# Editing an antibody against a Photorhabdus proteinase inhibitor

The surface this antibody Fv covers is a short helical stretch, its acidic flanking loops and parts of nearby strands. It belongs to the alkaline proteinase inhibitor of Photorhabdus laumondii subsp. laumondii. Nothing here is measured: all structures and outcomes are computed predictions.

Target: SSLVLPHASELKGVWQLSDKHQQCDVLLTDHPLPEGSIWSLNGDNDCLAYMFGEVPAGWRPTPDGLTITDEQGSGLAFFAHEPDGWFARFADGRELMIKPNKTSKKNE

Starting antibody: VH: QVQLVESGGGVVRPGRSLRLSCAASGFTFSDYSMNWVRQAPGKGLEWVAYIQTRSSTKYYRDSVKGRFTISRDDSKNTLYLQMNSLRTEDTAVYYCARLRIPGKRRRNSPDDGDVWGLGTTVTVSS VL: DIVMTQSPLSLSVTPGEPASISCRSSQSLVLSKGNNFLDWYLQKPGHSPQLLIYLASNRASGVPDRFSGSGSGTEYTLKISRVEAEDVGVYYCMQRYPFPWTFGQGTKLEIK

Here is the predicted structure of the unmutated complex.
């Protein structure tokens, strides 16, 4: 089987993260973290802690989405790429969405 | 080394405008959300406005909505507060503040956590 | 808006004795994974405020371990195990869960 794993450079940039109540932008970078296979991110720690339950440190692309991670690369949320956006759904019923914050076309 | 320096305060009559500036140094300004917090003479702290990093997202306390505008210029490492239609109850020391939850890395870095300026005084009186 | 109510509003303490300040919110500050979006600040005389405690119980960098925070939901407490002269000032709790972010009225701590 041939799966195309997007490089971090294809998804890097400013993304808008939201739920029903708040939104915040997060910068997904292509600067690797020491743990390997994850890249750094930057954003409003208060909003990110609200969304993920803790301040995230990294992210990585996946074949069908992207994952937000802690410092060690453990997944805090997986955002699946769907026709209407990128969504993470949790067992408690919460749903988060992330989307590019510019008019640029998506690289998939 | 991390520093926030406010300017632009002064004495004005009600109904007039002032623009506050806050120069940031010692950290990568564009990485951080920023706030204005004020303190009337002899009174407690009052949050005024917030602007997210790399975003058009802004929030205001109700008593200043429509009159105050928070903005930032990341190329100049500067935060602004445009204050229109000033009222006597806006009289306060205005602090520029980086209010944030520290990162989990537990680093004692000057680039993490809270930073406050020394404040600039705005007096609105007849 | 969430109303933050501090008690007491003024406190006079003999050096070396403990102090306790409470903060009550008009609604719960607990959100997913049990984080409590409540901070404590100290404003020393003539100075800008400084963060002491974030997320109810975590000490900010450089804050002595005689300061501790506890609480959950709508009830929070800041404790100083042994008050020192440098602890004089006004203590504020602040909620940072929904906007607008709001402070308590402040508790003035003095040495007696």
């Amino acid at each position: 089987s041939s799966l195309v794993l997007p490089h971090a450079s294809e998804l890097k940039g400013v993304w808008q993260l939201s739920d029903k109540h708040q939104q915040c932008d997060v910068l997904l970078t292509d600067h690797p973290l020491p743990e390997g296979s994850i890249w750094s991110l930057n954003g409003d720690n208060d909003c990110l802690a609200y969304m993920f339950g803790e301040v995230p440190a990294g992210w990585r692309p996946t074949p069908d989405g992207l994952t937000i991670t802690d410092e060690q690369g453990s997944g805090l949320a997986f955002f699946a790429h769907e026709p209407d956006g990128w969504f993470a759904r949790f067992a408690d019923g919460r749903e988060l969405m992330i989307k590019p914050n510019k008019t640029s076309k998506k690289n998939e | 080394q991390v520093q926030l320096v406010e300017s632009g305060g002064g004495v004005v009559r009600p109904g007039r405008s002032l623009r506050l500036s806050c120069a940031a140094s010692g950290f990568t300004f564009s990485d951080y959300s920023m706030n204005w917090v004020r303190q009337a003479p002899g009174k407690g702290l009052e949050w005024v406005a917030y602007i997210q990093t790399r975003s058009s997202t802004k929030y205001y306390r109700d008593s200043v909505k429509g009159r105050f505008t928070i903005s930032r210029d990341d190329s100049k490492n500067t935060l602004y507060l445009q204050m229109n239609s000033l009222r006597t109850e806006d009289t306060a020391v205005y602090y520029c503040a980086r209010l944030r939850i520290p990162g989990k890395r537990r680093r004692n870095s000057p680039d993490d956590g809270d930073v406050w300026g020394l404040g600039t005084t705005v007096t609105v009186s007849s | 808006d969430i109303v933050m109510t501090q008690s007491p509003l003024s406190l006079s303490v003999t050096p070396g004795e403990p102090a306790s300040i409470s903060c009550r919110s008009s609604q719960s500050l607990v959100l997913s994974k049990g984080n409590n979006f409540l901070d404590w600040y100290l404003q020393k005389p003539g100075h800008s405020p400084q963060l002491l405690i974030y997320l109810a119980s975590n000490r900010a960098s450089g804050v002595p371990d005689r300061f501790s925070g506890s609480g959950s939901g709508t009830e929070y407490t800041l404790k100083i195990s042994r008050v020192e002269a440098e602890d004089v000032g006004v203590y504020y709790c602040m909620q940072r869960y929904p906007f607008p972010w709001t402070f308590g009225q402040g508790t003035k701590l003095e040495i007696k």

Antibody residues carry H: or L: for the heavy or light chain, each numbered sequentially, and target residues have no prefix. Every mutant is built on the current lead and compared with it, beginning with the starting antibody.

## 1. H:S33K/R54F/K104M/R105N

H:S33 rests against D44, H:R54 against L27 and H:R105 against E71, while H:K104 forms a salt bridge with E54. Modeling suggests that these four edits cost affinity, so they are dropped. The mutant cannot be placed reliably on the target, and no single edit can be blamed.

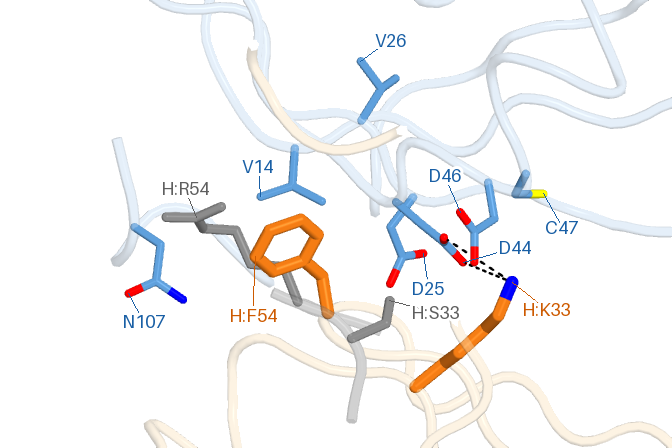
H:R54F and H:S33K, with old side chains in gray, new ones in orange and target residues, including D25, D44 and D46, in blue. In every panel, a dashed line is a polar contact in that particular model; the text counts only contacts that most of the models share.

## 2. H:T57E/K58T/P102L/K104P

H:T57 hydrogen-bonds to Q23, H:K58 has no lasting contact, H:P102 grazes N45 and V55, and H:K104 pairs with E54. The predicted verdict is a gain, and this becomes the current lead.

The antibody shifts on the target. H:E57 keeps the Q23 bond and adds packing, H:T58 stays free, and H:P104 lies against E54. H:L102 touches D46 and Y50 and bonds to D46 through its backbone. Leucine has the backbone NH that proline lacks, which may help, though this mutant cannot separate the edits.

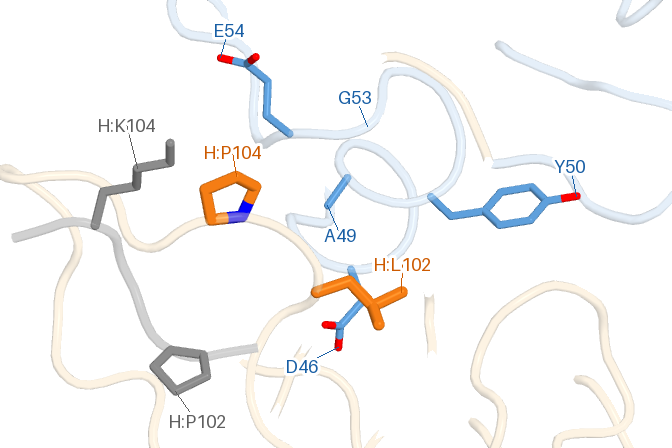
H:P102L and H:K104P near D46, Y50 and E54, with the old antibody laid onto the new pose.

## 3. L:Y97L/W101Y

In CDR-L3, L:Y97 leans on Y50, and L:W101 now has no steady partner. With both edits, binding is predicted to improve, and the pair is kept. L:L97 still meets Y50, L:F37 loses its contact there, and L:Y101 makes no stable contact. These changes do not explain the gain.

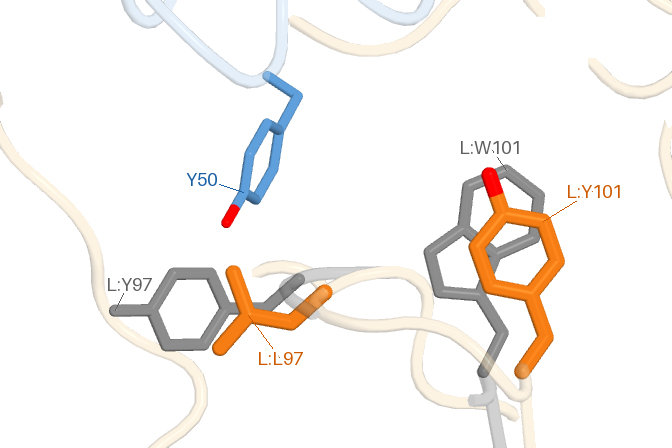
L:Y97L and L:W101Y with target Y50.

## 4. H:S33Y/Y50R and L:S32Q/R96N

H:S33 and H:Y50 hydrogen-bond to D44, L:S32 bonds to R94, and L:R96 forms a salt bridge with D46. Modeling suggests a large loss of affinity, so the current lead stands. No dependable pose emerges. Replacing three partners of the two aspartates at once is a plausible cause.

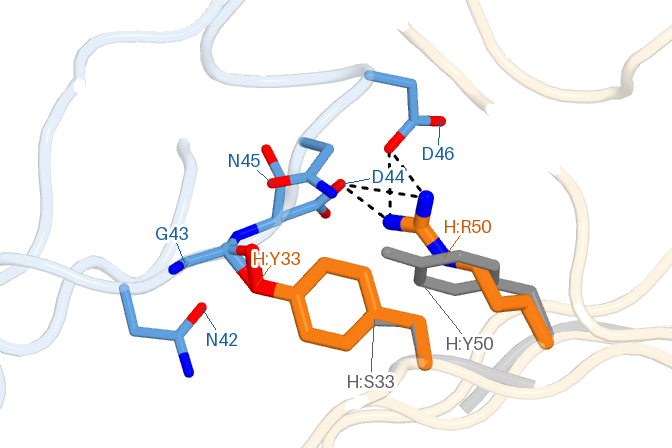
H:S33Y and H:Y50R near D44, N45 and D46, with the old antibody laid onto the new pose.

## 5. H:G103L

This CDR-H3 glycine only brushes A49 and G53. The computed verdict on leucine is a loss, so glycine stays. H:L103 packs against A49 and E54 and makes a backbone bond to N45, but the antibody moves, and CDR-H2 loses contacts with C24 and D44. Making room for the side chain probably disturbs the fit elsewhere.

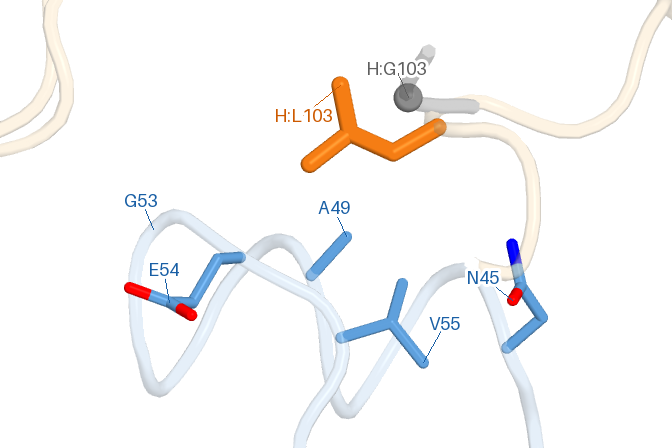
H:G103L among N45, A49 and E54, with the old antibody laid onto the new pose.

## 6. H:I101R and L:S32Y

H:I101 sits against N45, and L:S32 hydrogen-bonds to R94. If both are replaced, binding is expected to weaken, so neither edit is kept. The tyrosine retains the bond and packs against F52, F90 and R94, while the arginine only skims N45 and D46. Lost packing there, and between L:L31 and Y50, may outweigh the additions.

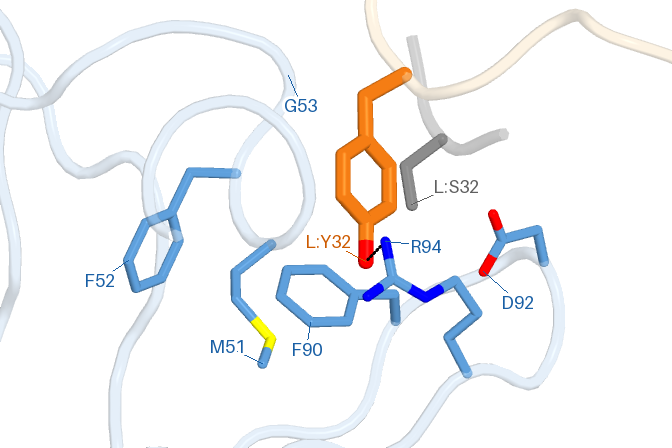
L:S32Y beside F52, F90 and R94.

## 7. H:R54S/E57T/T58K/L102P

H:R54 and H:T58 have no steady contacts, H:E57 bonds to Q23, and H:L102 engages D46 and Y50. The predicted verdict is neutral, leaving the current lead in place. H:S54 and H:T57 just reach D25 and Q23 respectively, and H:P102 rests on D46 and A49 without the backbone bond. Helpful and harmful edits could be cancelling.

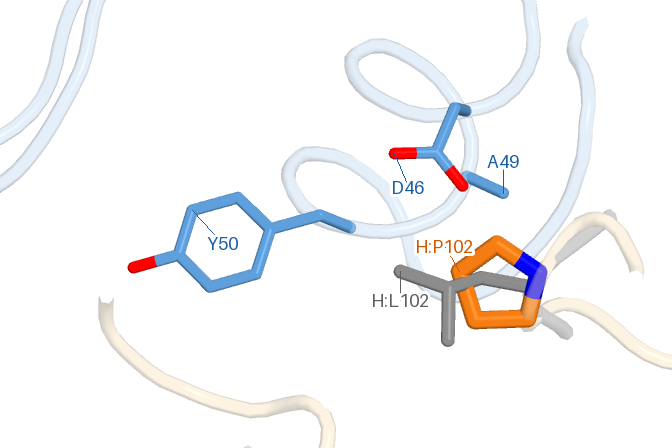
H:L102P beside D46, A49 and Y50.

## 8. H:R54S

Here the unpartnered CDR-H2 arginine is replaced alone. Modeling suggests a gain in affinity, and serine joins the current lead. It makes no steady contact either, but neighboring H:T53 gains a hydrogen bond to D44, and L:K33 meets G53. A smaller side chain may let the loop settle better.

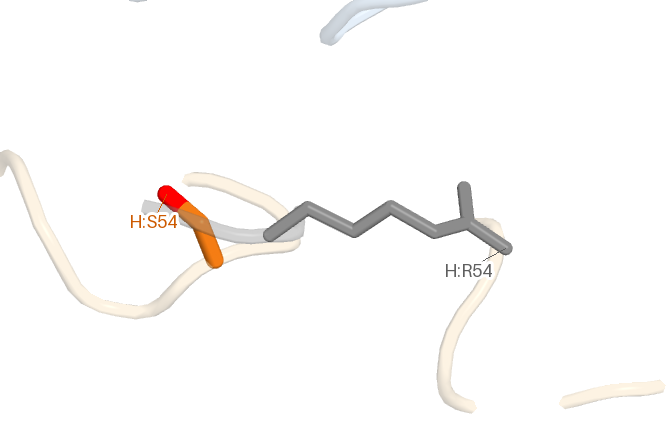
H:R54S, with no target residue close enough to draw.

## 9. H:E57N and L:N35Y

H:E57 hydrogen-bonds to Q23, and L:N35 to the backbone of G53. The computed verdict is neutral, and the edits are set aside. H:N57 packs against Q23 and bonds to its backbone, while L:Y35 hardly reaches G53. A new bond from H:Q52 to Q22 may offset the lost one.

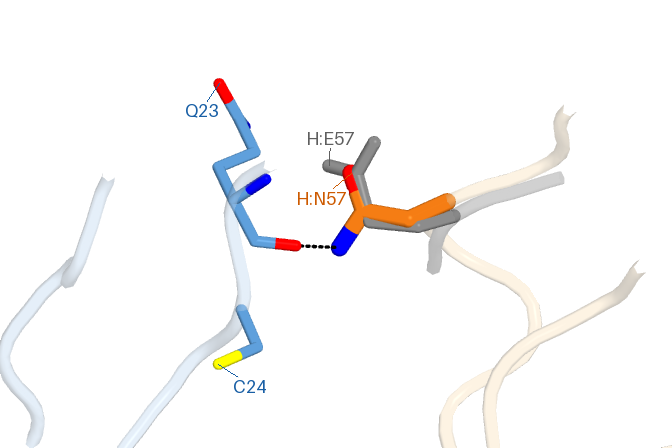
H:E57N next to Q23 and C24.

## 10. H:P104K

H:P104 lies against E54. If lysine returns, binding is predicted to weaken, so proline stays. The original salt bridge does not come back. H:K104 instead makes a backbone-to-backbone bond with G53, and H:T53 loses a bond to D44. Proline's rigidity may matter more here than a complementary charge.

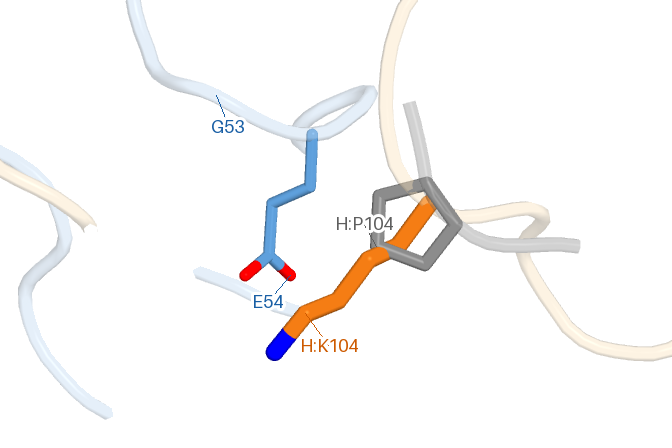
H:P104K next to G53 and E54.

## 11. H:L102P and L:Y101W

H:L102 bonds to D46 and touches Y50, while L:Y101 grazes D46. Modeling suggests that restoring both starting residues sharply reduces affinity, and the mutant is discarded. It has no reliable pose to inspect. Losing the backbone bond may contribute, but mutant 7 tolerates the same proline, so context or the tryptophan probably matters too.

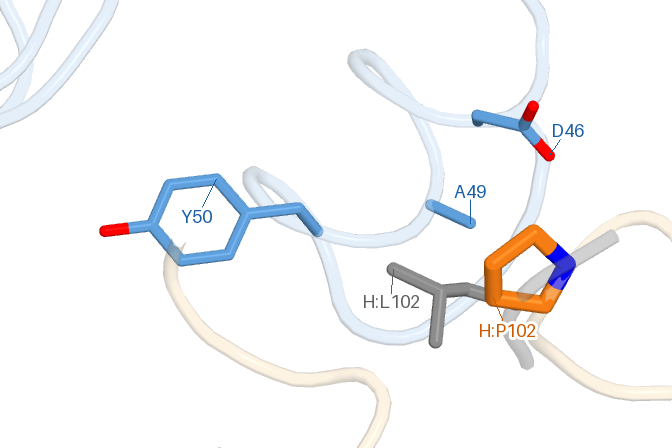
H:L102P with D46, A49 and Y50.

## 12. L:S32H

In the current lead, this CDR-L1 serine touches F90 and bonds to D92 through its backbone. The predicted verdict is a slight gain, and histidine is carried forward. Its ring might suit aromatic F90, but the contacts are unchanged and offer no clear explanation.

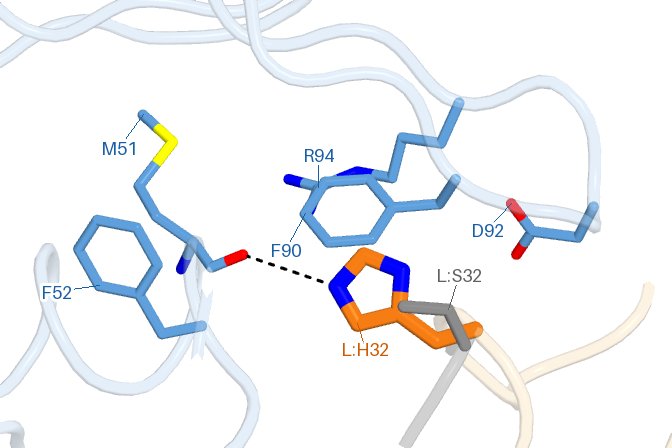
L:S32H near F90, D92 and R94.

## 13. H:T53K

H:T53 nestles against D44, bonding through both backbone and side chain. With lysine here, binding is expected to weaken, so threonine remains. Lysine keeps the backbone bond and adds bonds to N42 and G43, but the side-chain bond to D44 goes, as does the bond from H:Y50 to D46. A short hydroxyl side chain seems better matched to this aspartate.

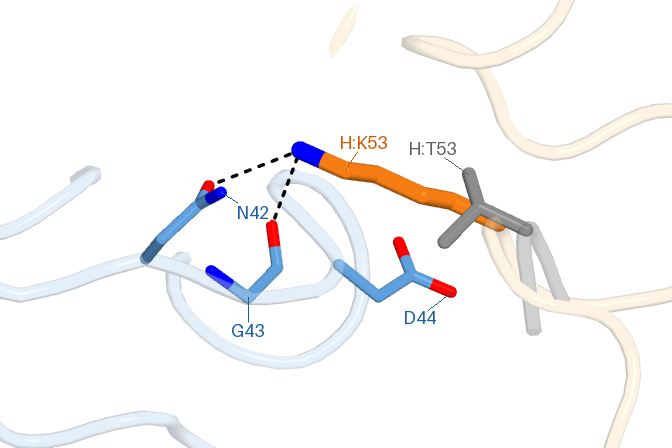
H:T53K alongside N42, G43 and D44.

## 14. H:I101Y

H:I101 packs against N45. Modeling suggests that tyrosine loses a great deal of affinity, and it is not kept. It touches N45 and V55, yet H:S33 and H:Y50 swap aspartate partners, and H:T53 loses a bond to D44. The larger ring may push this network out of register.

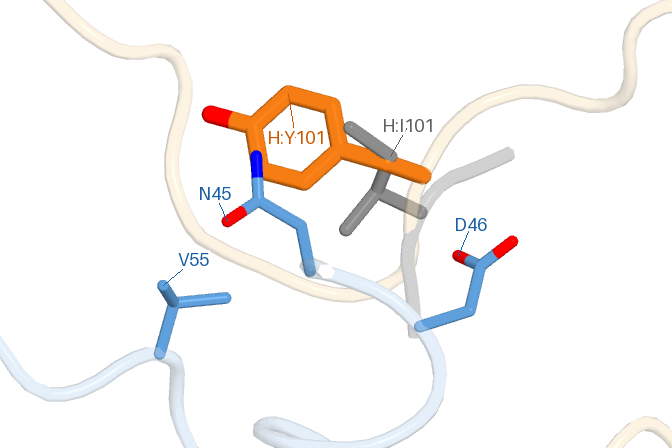
H:I101Y among N45, D46 and V55.

## 15. H:P104R

Arginine replaces the proline resting on E54. The computed verdict is a large loss, and the current lead holds. H:R104 makes a backbone-to-backbone bond with V55 but no salt bridge, while H:T53 loses a D44 bond and H:Y59 leaves Q22. As with lysine, a looser CDR-H3 may unsettle distant contacts.

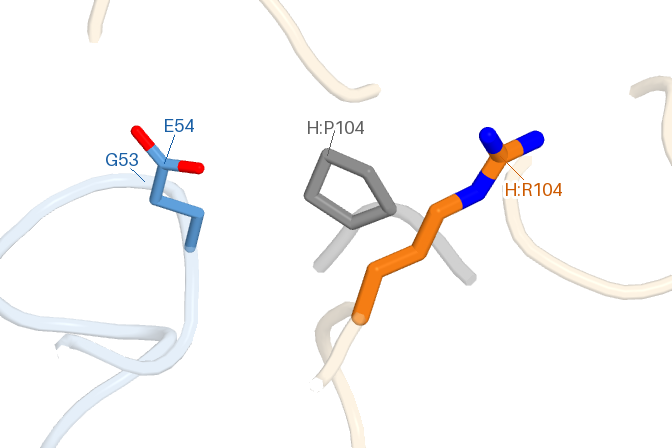
H:P104R next to G53 and E54.

## What this target wants

The best design is mutant 12, predicted to bind far better than the start. It carries H:R54S/T57E/K58T/P102L/K104P and L:S32H/Y97L/W101Y.

Final antibody: VH: QVQLVESGGGVVRPGRSLRLSCAASGFTFSDYSMNWVRQAPGKGLEWVAYIQTSSSETYYRDSVKGRFTISRDDSKNTLYLQMNSLRTEDTAVYYCARLRILGPRRRNSPDDGDVWGLGTTVTVSS VL: DIVMTQSPLSLSVTPGEPASISCRSSQSLVLHKGNNFLDWYLQKPGHSPQLLIYLASNRASGVPDRFSGSGSGTEYTLKISRVEAEDVGVYYCMQRLPFPYTFGQGTKLEIK

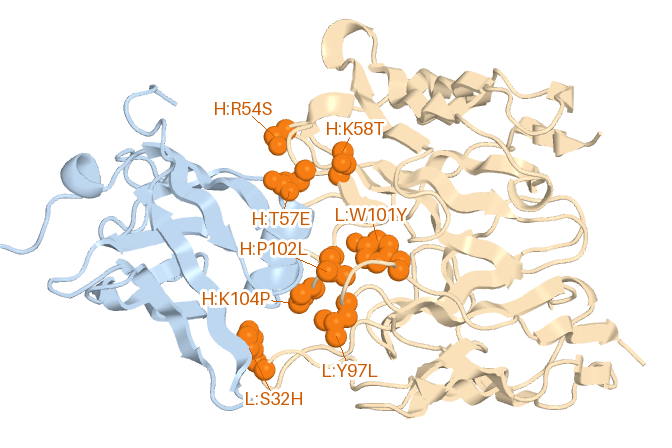
The final complex, with the target in pale blue, the antibody in pale orange and side chains that differ from the start as orange spheres.

The predictions favor a polar network around two aspartates. D44 takes the small hydroxyls of H:S33 and H:T53, while D46 takes H:Y50, positively charged L:R96 and the backbone of H:L102. Beside them, aliphatic side chains supply packing: H:I101 on N45, and H:L102 and L:L97 on Y50.

The models also prefer glycine at H:103, proline at H:104, serine over arginine at H:54 and, slightly, histidine at L:32. The polar contact from H:57 to Q23 appears more forgiving.

They argue against bulk at H:101 or H:103, and against placing long positive side chains at H:53 or H:104 simply because an acid is nearby. On this surface, new local contacts tend not to improve predicted binding when they disturb the network around D44 and D46.